Client: A histidine lying among glutamates on a sheet marks the site on this target, an ASCH domain-containing protein from an unclassified Sphingomonas. The binder is an antibody Fv.

Target: MKRIGLKSAYFPLVANGQKRSTIRAGAKTDLVGPAMLVAGSQSIAIAISEVVVKPYAALTEDDARLDGFASLAELIAALESFYPYLGPADPVSILHFEPMEITR

Starting design: VH: EVQLVQSGAEVKKPGASVKVSCKASGFGFTSSYMHWVRQRPGQGLEWIGWIDDYSRETMFDPKFQGKARITVDASISTAYLELSRLRSDDTAVYYCSRRAGKYWGQGTLVTVSS VL: AVVMTQTPLSLPVTLGQPASISCKSSQSLLRSDGSTRLNWFQQRPGQSPKRLIYLVSFRSSGVPDRFSGSGSGTDFTLKISRVEAEDLGVYYCWQYSLDPGTFGQGTKLEIK

A model of the two together, with the target as the first chain:
Amino acid sequence: MKRIGLKSAYFPLVANGQKRSTIRAGAKTDLVGPAMLVAGSQSIAIAISEVVVKPYAALTEDDARLDGFASLAELIAALESFYPYLGPADPVSILHFEPMEITR
Amino acid sequence: EVQLVQSGAEVKKPGASVKVSCKASGFGFTSSYMHWVRQRPGQGLEWIGWIDDYSRETMFDPKFQGKARITVDASISTAYLELSRLRSDDTAVYYCSRRAGKYWGQGTLVTVSS
Amino acid sequence: AVVMTQTPLSLPVTLGQPASISCKSSQSLLRSDGSTRLNWFQQRPGQSPKRLIYLVSFRSSGVPDRFSGSGSGTDFTLKISRVEAEDLGVYYCWQYSLDPGTFGQGTKLEIK
């Protein structure tokens, strides 16, 4: 099972349903399947149901809200922190997921 | 929380074309695929094709190649299925679906009769 | 294209009893990345399909825990541990591991 790192601050957003995607630099073309989101000693089992690749500059407000951010500006600020050399034409991957622990 | 709302029923004559719409409500388009599925009366589900709503790349089942065309208008979060050269055996309910089947439209009945 | 074969095509059941539906593919659905993109849908009369199970074994949100999926390679199974009246309808497997995505023929679940 793939292990995917997640900043601890985002873990509650996954648990409460506000975050249903994670965005990674690069064209991550074959990530569909079961995975574990890991934040230190915390983890949650998820299923990545769909991966979509597009340029960094093509991210939208809707992408940001699904990712758990209030705005595109906030998403971009976070991505710049993680990927300081990511240019506007560089690919990003949007990993759509469903967390199994909160689907009761 | 995405809802898919499709256009209303259509009645067409053989040889005509039809264009069915599927509007994503809620968040709109969130960089995903839109699938189209057919169900003829009393029969099972048949996959038609998909479109990537960003790149506009499409993929079709071979039996719909040249018959079906899929497009999007991202400004109104809407995908379209166009069917040409309609025959009576194209009579079916047509569904849109998103997020690998997590969301489905309500279906659009297309009736083709002389 | 991958052919998905469901058995049985008609499944009469007694309420409260288990049910099992098989879906077999003409090719392995295991992708090089280790994923298997096989979903199960329920369709009640006059309604749109509803996803029950995705990626072989994951239950969609709001689906009762009496539904489970399993399998690998070419052989997949949907199980209902205790059939309830609301479970009546037609069940479809769908693969999208290989383009074009393909459905099974459907299995009609009906009360004896």

Consultant: The structures are all modeled, and every verdict on binding is a prediction drawn from them, with nothing measured. H: and L: mark the binder's heavy and light chains, each numbered sequentially, and target residues have no prefix. At the start, the heavy chain covers that histidine, His96, along with Glu50, Lys54 and a nearby helix. The light chain lies against Asp30, Val32, Ala47 and Glu98. Each mutant is compared with the baseline, the best design so far.

Client: What happens with H:Tyr54 to Ile together with L:Tyr54 to Lys?

Consultant: That mutant ranks far worse. In the baseline, H:Tyr54 of CDR-H2 rests against Lys54, Pro55 and Ala58, while the framework residue L:Tyr54 covers Ala47 and Glu98. No reliable pose emerges once both rings are gone, and this pair alone cannot show which loss matters.

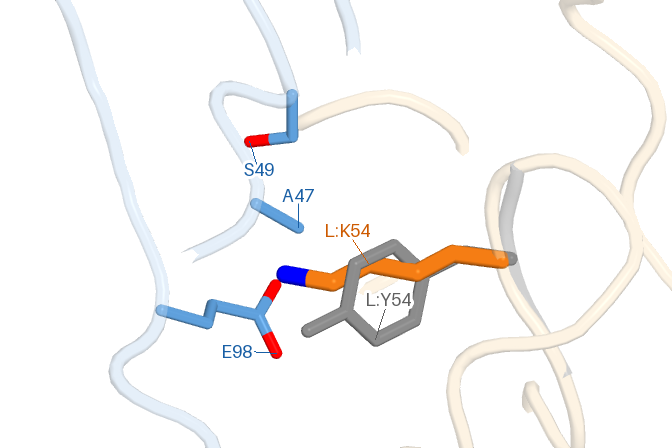
L:Tyr54 to Lys, overlaid on the baseline pose, with the old side chain gray, the new one orange, and target Ala47, Ser49 and Glu98 blue. The close-ups each come from a single predicted structure, whose polar contacts are dashed; the text follows the consensus of the predictions, so the two can differ.

Client: And L:Ser35 to Leu?

Consultant: It is predicted to diminish binding sharply. This small CDR-L1 serine sits against Val32. Leucine might seem a natural partner for valine, but the mutant has no dependable placement on the target. Lack of room is one possible reason.

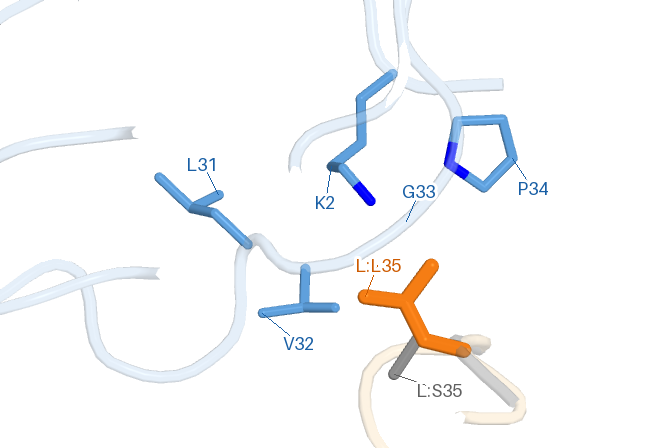
L:Ser35 to Leu, overlaid on the baseline pose near target Leu31, Val32, Gly33 and Pro34.

Client: How does H:Tyr54 to Ile do alone?

Consultant: It is computed to be highly unfavorable, again without a trustworthy pose, so it could account for the earlier double mutant's result. A compact, branched isoleucine probably cannot span Lys54, Pro55 and Ala58 as the flat ring does.

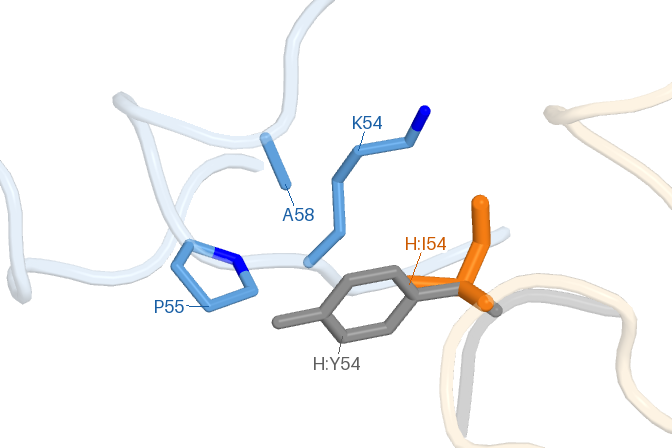
H:Tyr54 to Ile beside target Lys54, Pro55 and Ala58.

Client: What about H:Ser31 to Tyr with L:Ser61 to Arg?

Consultant: Expect a much weaker binder. H:Ser31 in CDR-H1 hydrogen bonds to Lys54 and Asp63, and through its backbone to His96. L:Ser61 in CDR-L2 has no lasting contact. That makes the bulky tyrosine the likelier cause, though the mutant's pose is too uncertain to show it.

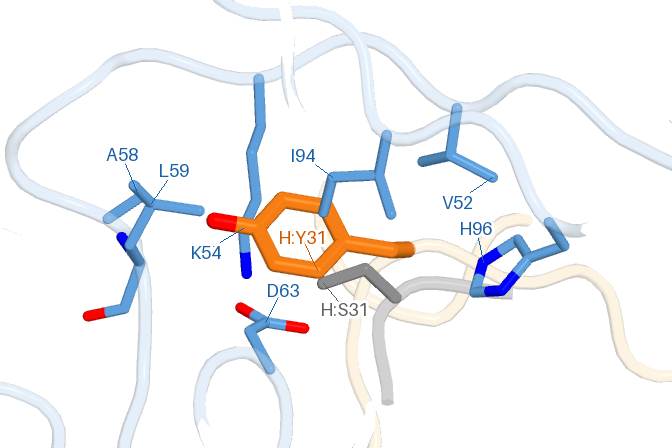
H:Ser31 to Tyr, overlaid on the baseline pose near target Val52, Lys54, Asp63 and His96.

Client: And H:Ser32 to Val with L:Ser61 to Gln?

Consultant: This pair ranks far worse and yields no convincing complex. H:Ser32, also in CDR-H1, hydrogen bonds to Glu50, which a valine side chain cannot do. Leaving that carboxylate beside a nonpolar group may be costly, but the two replacements are not separated.

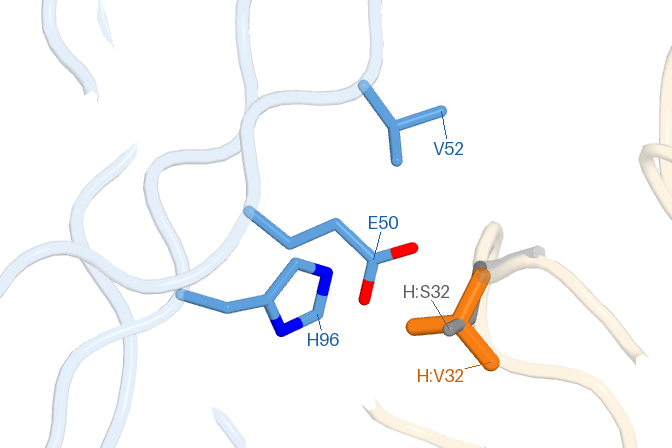
H:Ser32 to Val beside target Glu50, Val52 and His96.

Client: What does L:Leu55 to Tyr do?

Consultant: Binding is predicted to diminish greatly. The CDR-L2 leucine makes a nonpolar contact with Val32. A longer, rigid ring may not fit there, although no credible pose is available to confirm that.

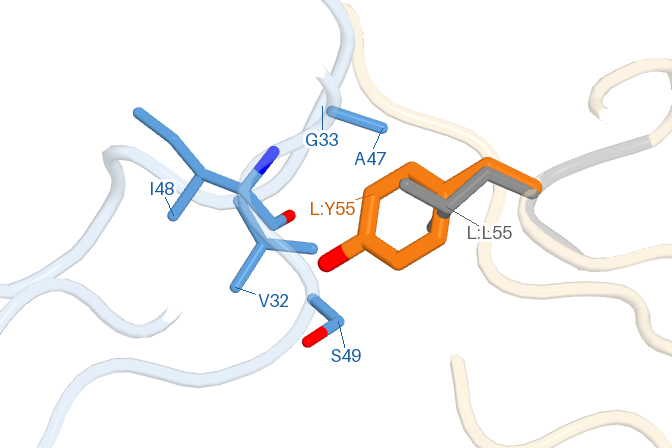
L:Leu55 to Tyr, overlaid on the baseline pose near target Val32, Gly33, Ala47 and Ser49.

Client: How about H:Phe27 to Gly with L:Asp33 to Asn?

Consultant: The pair is predicted to boost binding and becomes the baseline. L:Asp33 in CDR-L1 holds a negative charge against Asp30. Neutral asparagine keeps that contact and hydrogen bonds to the backbone of Asp30 and Val32. In CDR-H1, glycine gives up the ring's contact with Arg65 and only grazes Asp62. H:Thr30 gains a hydrogen bond to Lys54, while packing lapses between H:Thr30 and Asp62, H:Ser31 and Lys54, and L:Ser35 and Val32. Relief of charge repulsion is a plausible reason for the gain, but neither replacement can be credited alone.

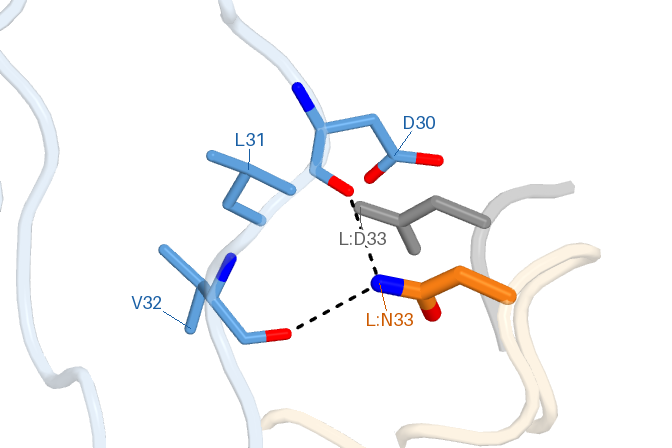
L:Asp33 to Asn beside target Asp30, Leu31 and Val32.

Client: From there, what about L:Arg31 to Asn?

Consultant: It ranks about the same, so arginine stays. In the current baseline this CDR-L1 residue forms a salt bridge with Asp30, whereas asparagine makes no persistent contact. L:Tyr96 picks up a hydrogen bond to the Ser49 backbone. Either that compensates, or the bridge contributes little.

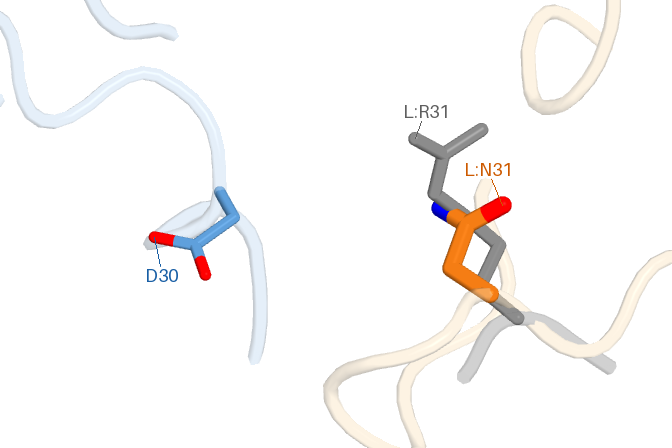
L:Arg31 to Asn beside target Asp30.

Client: And H:Arg99 to Lys?

Consultant: That is computed to be strongly unfavorable. The CDR-H3 arginine forms a salt bridge with Glu50 and lies against His96. Lysine hydrogen bonds to His96 but misses Glu50. The bond from H:Thr30 to Lys54 and a salt bridge from L:Arg59 to Glu101 also disappear. Positive charge alone seems insufficient, and arginine's reach and flat tip probably let it engage both partners.

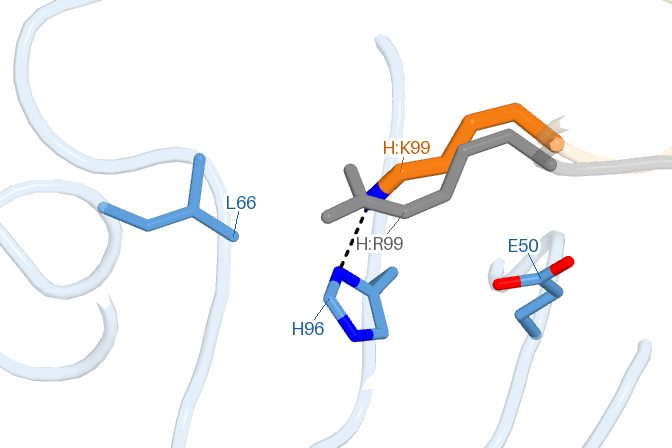
H:Arg99 to Lys beside target Glu50, Leu66 and His96.

Client: What comes of L:Tyr54 to Phe?

Consultant: It is expected to be a stronger binder, and the replacement is kept. Phenylalanine covers Ala47 and Glu98 just as tyrosine does, so the contacts do not explain the gain. Perhaps the hydroxyl is partly buried without a good partner.

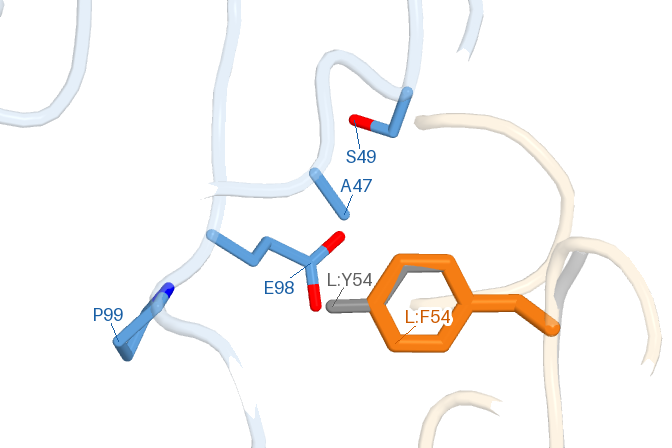
L:Tyr54 to Phe beside target Ala47, Ser49, Glu98 and Pro99.

Client: How does H:Ser31 to Gly fare?

Consultant: It ranks far worse. The hydrogen bonds to Lys54, Asp63 and His96 all vanish, leaving glycine just brushing Val52. H:Thr30 gains contact with Leu66, and H:Tyr33 trades its Val52 contact for a backbone hydrogen bond to Glu50. The serine hydroxyl seems to both engage the target and help position the loop.

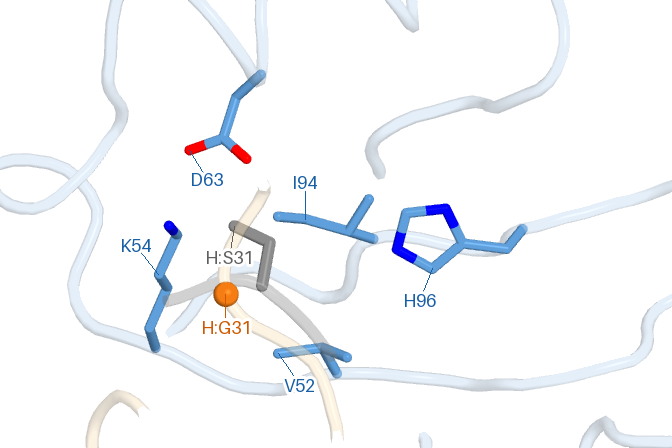
H:Ser31 to Gly beside target Val52, Lys54, Asp63 and His96.

Client: What about H:Tyr33 to Lys?

Consultant: Predicted binding is essentially unchanged, and tyrosine remains. Its ring, in CDR-H1, leans on Glu50 and Val52, whereas lysine bonds to Glu50 through its own backbone. L:Tyr96 gains a bond to the Ser49 backbone, and H:Ser31 loses its bond to Lys54. These changes may roughly cancel.

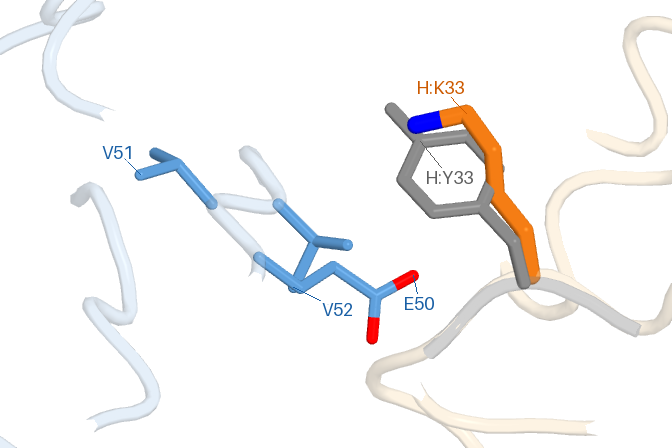
H:Tyr33 to Lys beside target Glu50, Val51 and Val52.

Client: And H:Arg99 to Lys combined with L:Asn33 to Leu?

Consultant: The combination is predicted to diminish binding severely. Lysine still touches and hydrogen bonds to His96, but the Glu50 salt bridge is again absent. Leucine stays against Asp30 without asparagine's bonds to the target backbone. Since the lysine ranks far worse by itself, this says little about the leucine.

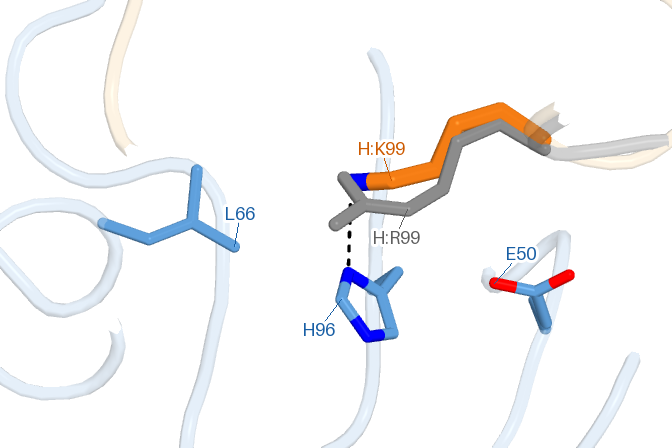
H:Arg99 to Lys in the double mutant, beside target Glu50, Leu66 and His96.

Client: What is the effect of H:Ser32 to Asn?

Consultant: It is computed to be unfavorable. Asparagine preserves the hydrogen bond to Glu50, and the H:Tyr33 backbone adds another, yet H:Arg99 loses its salt bridge to that glutamate. The larger side chain may disturb the arrangement around Glu50, keeping its own contact at a neighbor's expense.

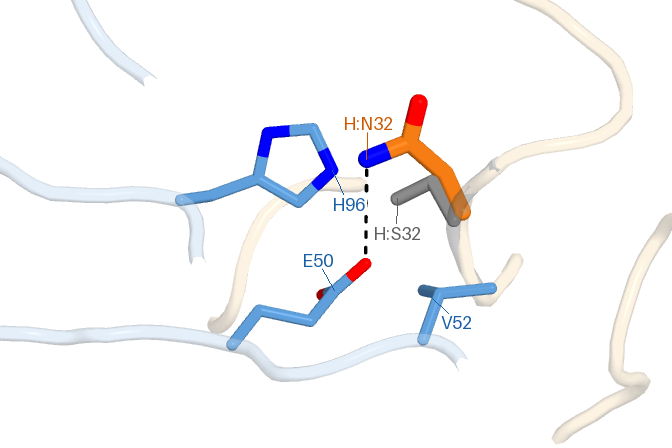
H:Ser32 to Asn beside target Glu50, Val52 and His96.

Client: And H:Ser31 to Tyr by itself?

Consultant: A far weaker binder is expected. The ring lies against Lys54 and Thr60, but serine's hydrogen bonds are gone, and H:Tyr33 loses touch with Val52. Both glycine and tyrosine rank far worse here, which suggests that the position needs a hydroxyl held close to the backbone.

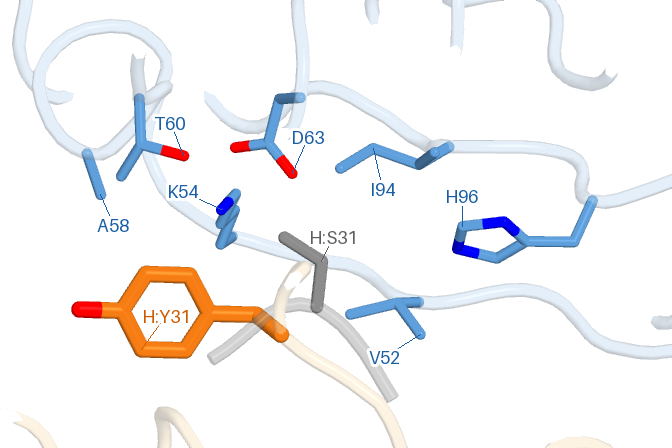
H:Ser31 to Tyr beside target Lys54, Thr60, Asp63 and His96.

Client: How about L:Phe58 to Ile?

Consultant: This mutant ranks better and becomes the baseline. The CDR-L2 phenylalanine touches Pro34, Ala47 and Met100, and isoleucine retains only Ala47 and Met100. A branched aliphatic group may settle more comfortably on this nonpolar patch, but the contacts alone do not account for the improvement.

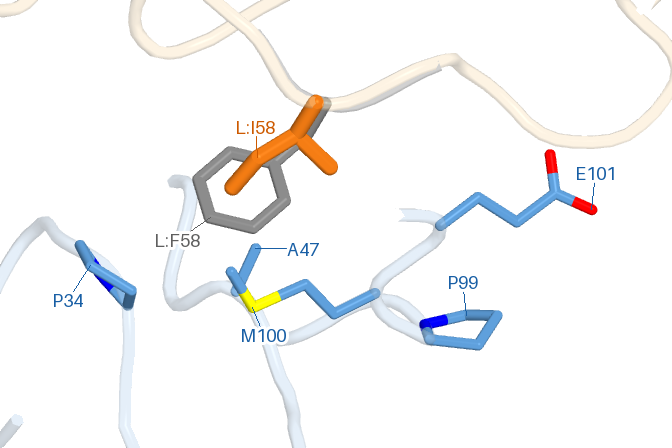
L:Phe58 to Ile beside target Pro34, Ala47 and Met100.

Client: What happens with L:Asn33 to Lys?

Consultant: It is computed to be roughly neutral, so asparagine is retained. Lysine stays against Asp30 but drops the bonds to the Asp30 and Val32 backbone. L:Ser35 gains a backbone bond with Val32. Meanwhile L:Arg37 loses its salt bridge to Asp30, L:Arg59 its backbone bond with Glu101, and L:Ser68 its contact with Thr103. Avoiding a negative charge here may matter more than asparagine's particular bonds.

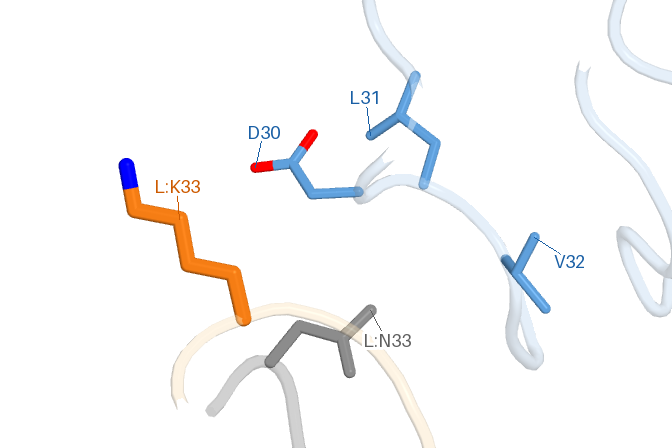
L:Asn33 to Lys beside target Asp30, Leu31 and Val32.

Client: And H:Tyr54 to Ile with L:Ser97 to Thr?

Consultant: That ranks far worse. Isoleucine reaches Lys54 but not Pro55 or Ala58. H:Thr30 loses its hydrogen bonds to Lys54 and touches Asp62 instead, and H:Tyr33 leaves Val52. Neither serine nor threonine at the CDR-L3 position holds a target contact. The isoleucine is the probable cause, given its result alone.

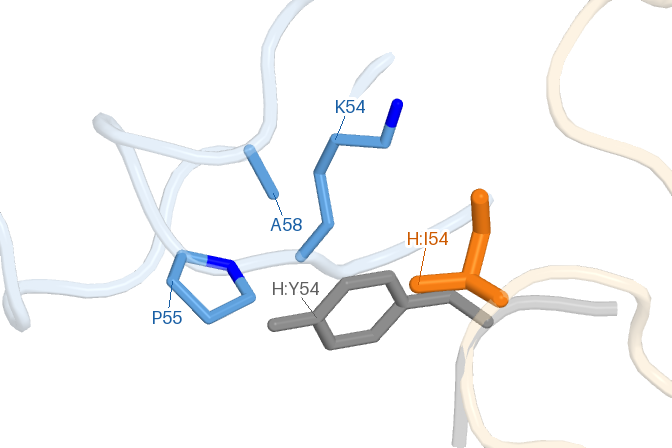
H:Tyr54 to Ile in the double mutant, beside target Lys54, Pro55 and Ala58.

Client: Which design is best overall?

Consultant: The one carrying H:Phe27 to Gly, L:Asp33 to Asn, L:Tyr54 to Phe and L:Phe58 to Ile. It ranks far better than the start, and its interface is modeled with confidence.

Final design: VH: EVQLVQSGAEVKKPGASVKVSCKASGGGFTSSYMHWVRQRPGQGLEWIGWIDDYSRETMFDPKFQGKARITVDASISTAYLELSRLRSDDTAVYYCSRRAGKYWGQGTLVTVSS VL: AVVMTQTPLSLPVTLGQPASISCKSSQSLLRSNGSTRLNWFQQRPGQSPKRLIFLVSIRSSGVPDRFSGSGSGTDFTLKISRVEAEDLGVYYCWQYSLDPGTFGQGTKLEIK

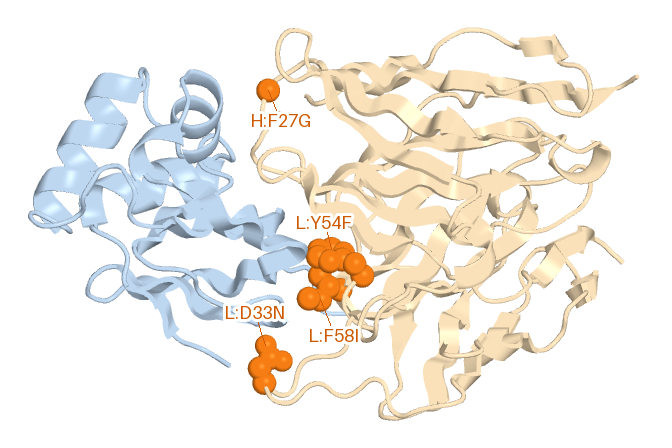
The whole final complex, with the target pale blue, the binder pale orange and the side chains that differ from the start as orange spheres.

Client: So what does this target want from a binder?

Consultant: On the heavy chain, the predictions favor a closely fitted polar core. That means H:Arg99 pairing with Glu50 while lying on His96, a small H:Ser32 beside the same glutamate, and H:Ser31 bonding to Lys54, Asp63 and His96. Next to it they favor the broad ring of H:Tyr54 across Lys54, Pro55 and Ala58.

On the light chain, they favor nonpolar side chains around Ala47, with L:Phe54 extending to Glu98 and L:Ile58 to Met100. Facing Asp30, L:Asn33 or a lysine there serves about equally, and an acid is probably best avoided, though that inference rests on a paired replacement. L:Arg31 and H:Tyr33 each tolerate the replacement tried.

The predictions argue against extra bulk at L:Ser35 or L:Leu55 near Val32, and against resizing H:Ser31 or H:Ser32. They also disfavor swaps that keep a residue's general character but lose its shape, such as lysine for H:Arg99 or isoleucine for H:Tyr54.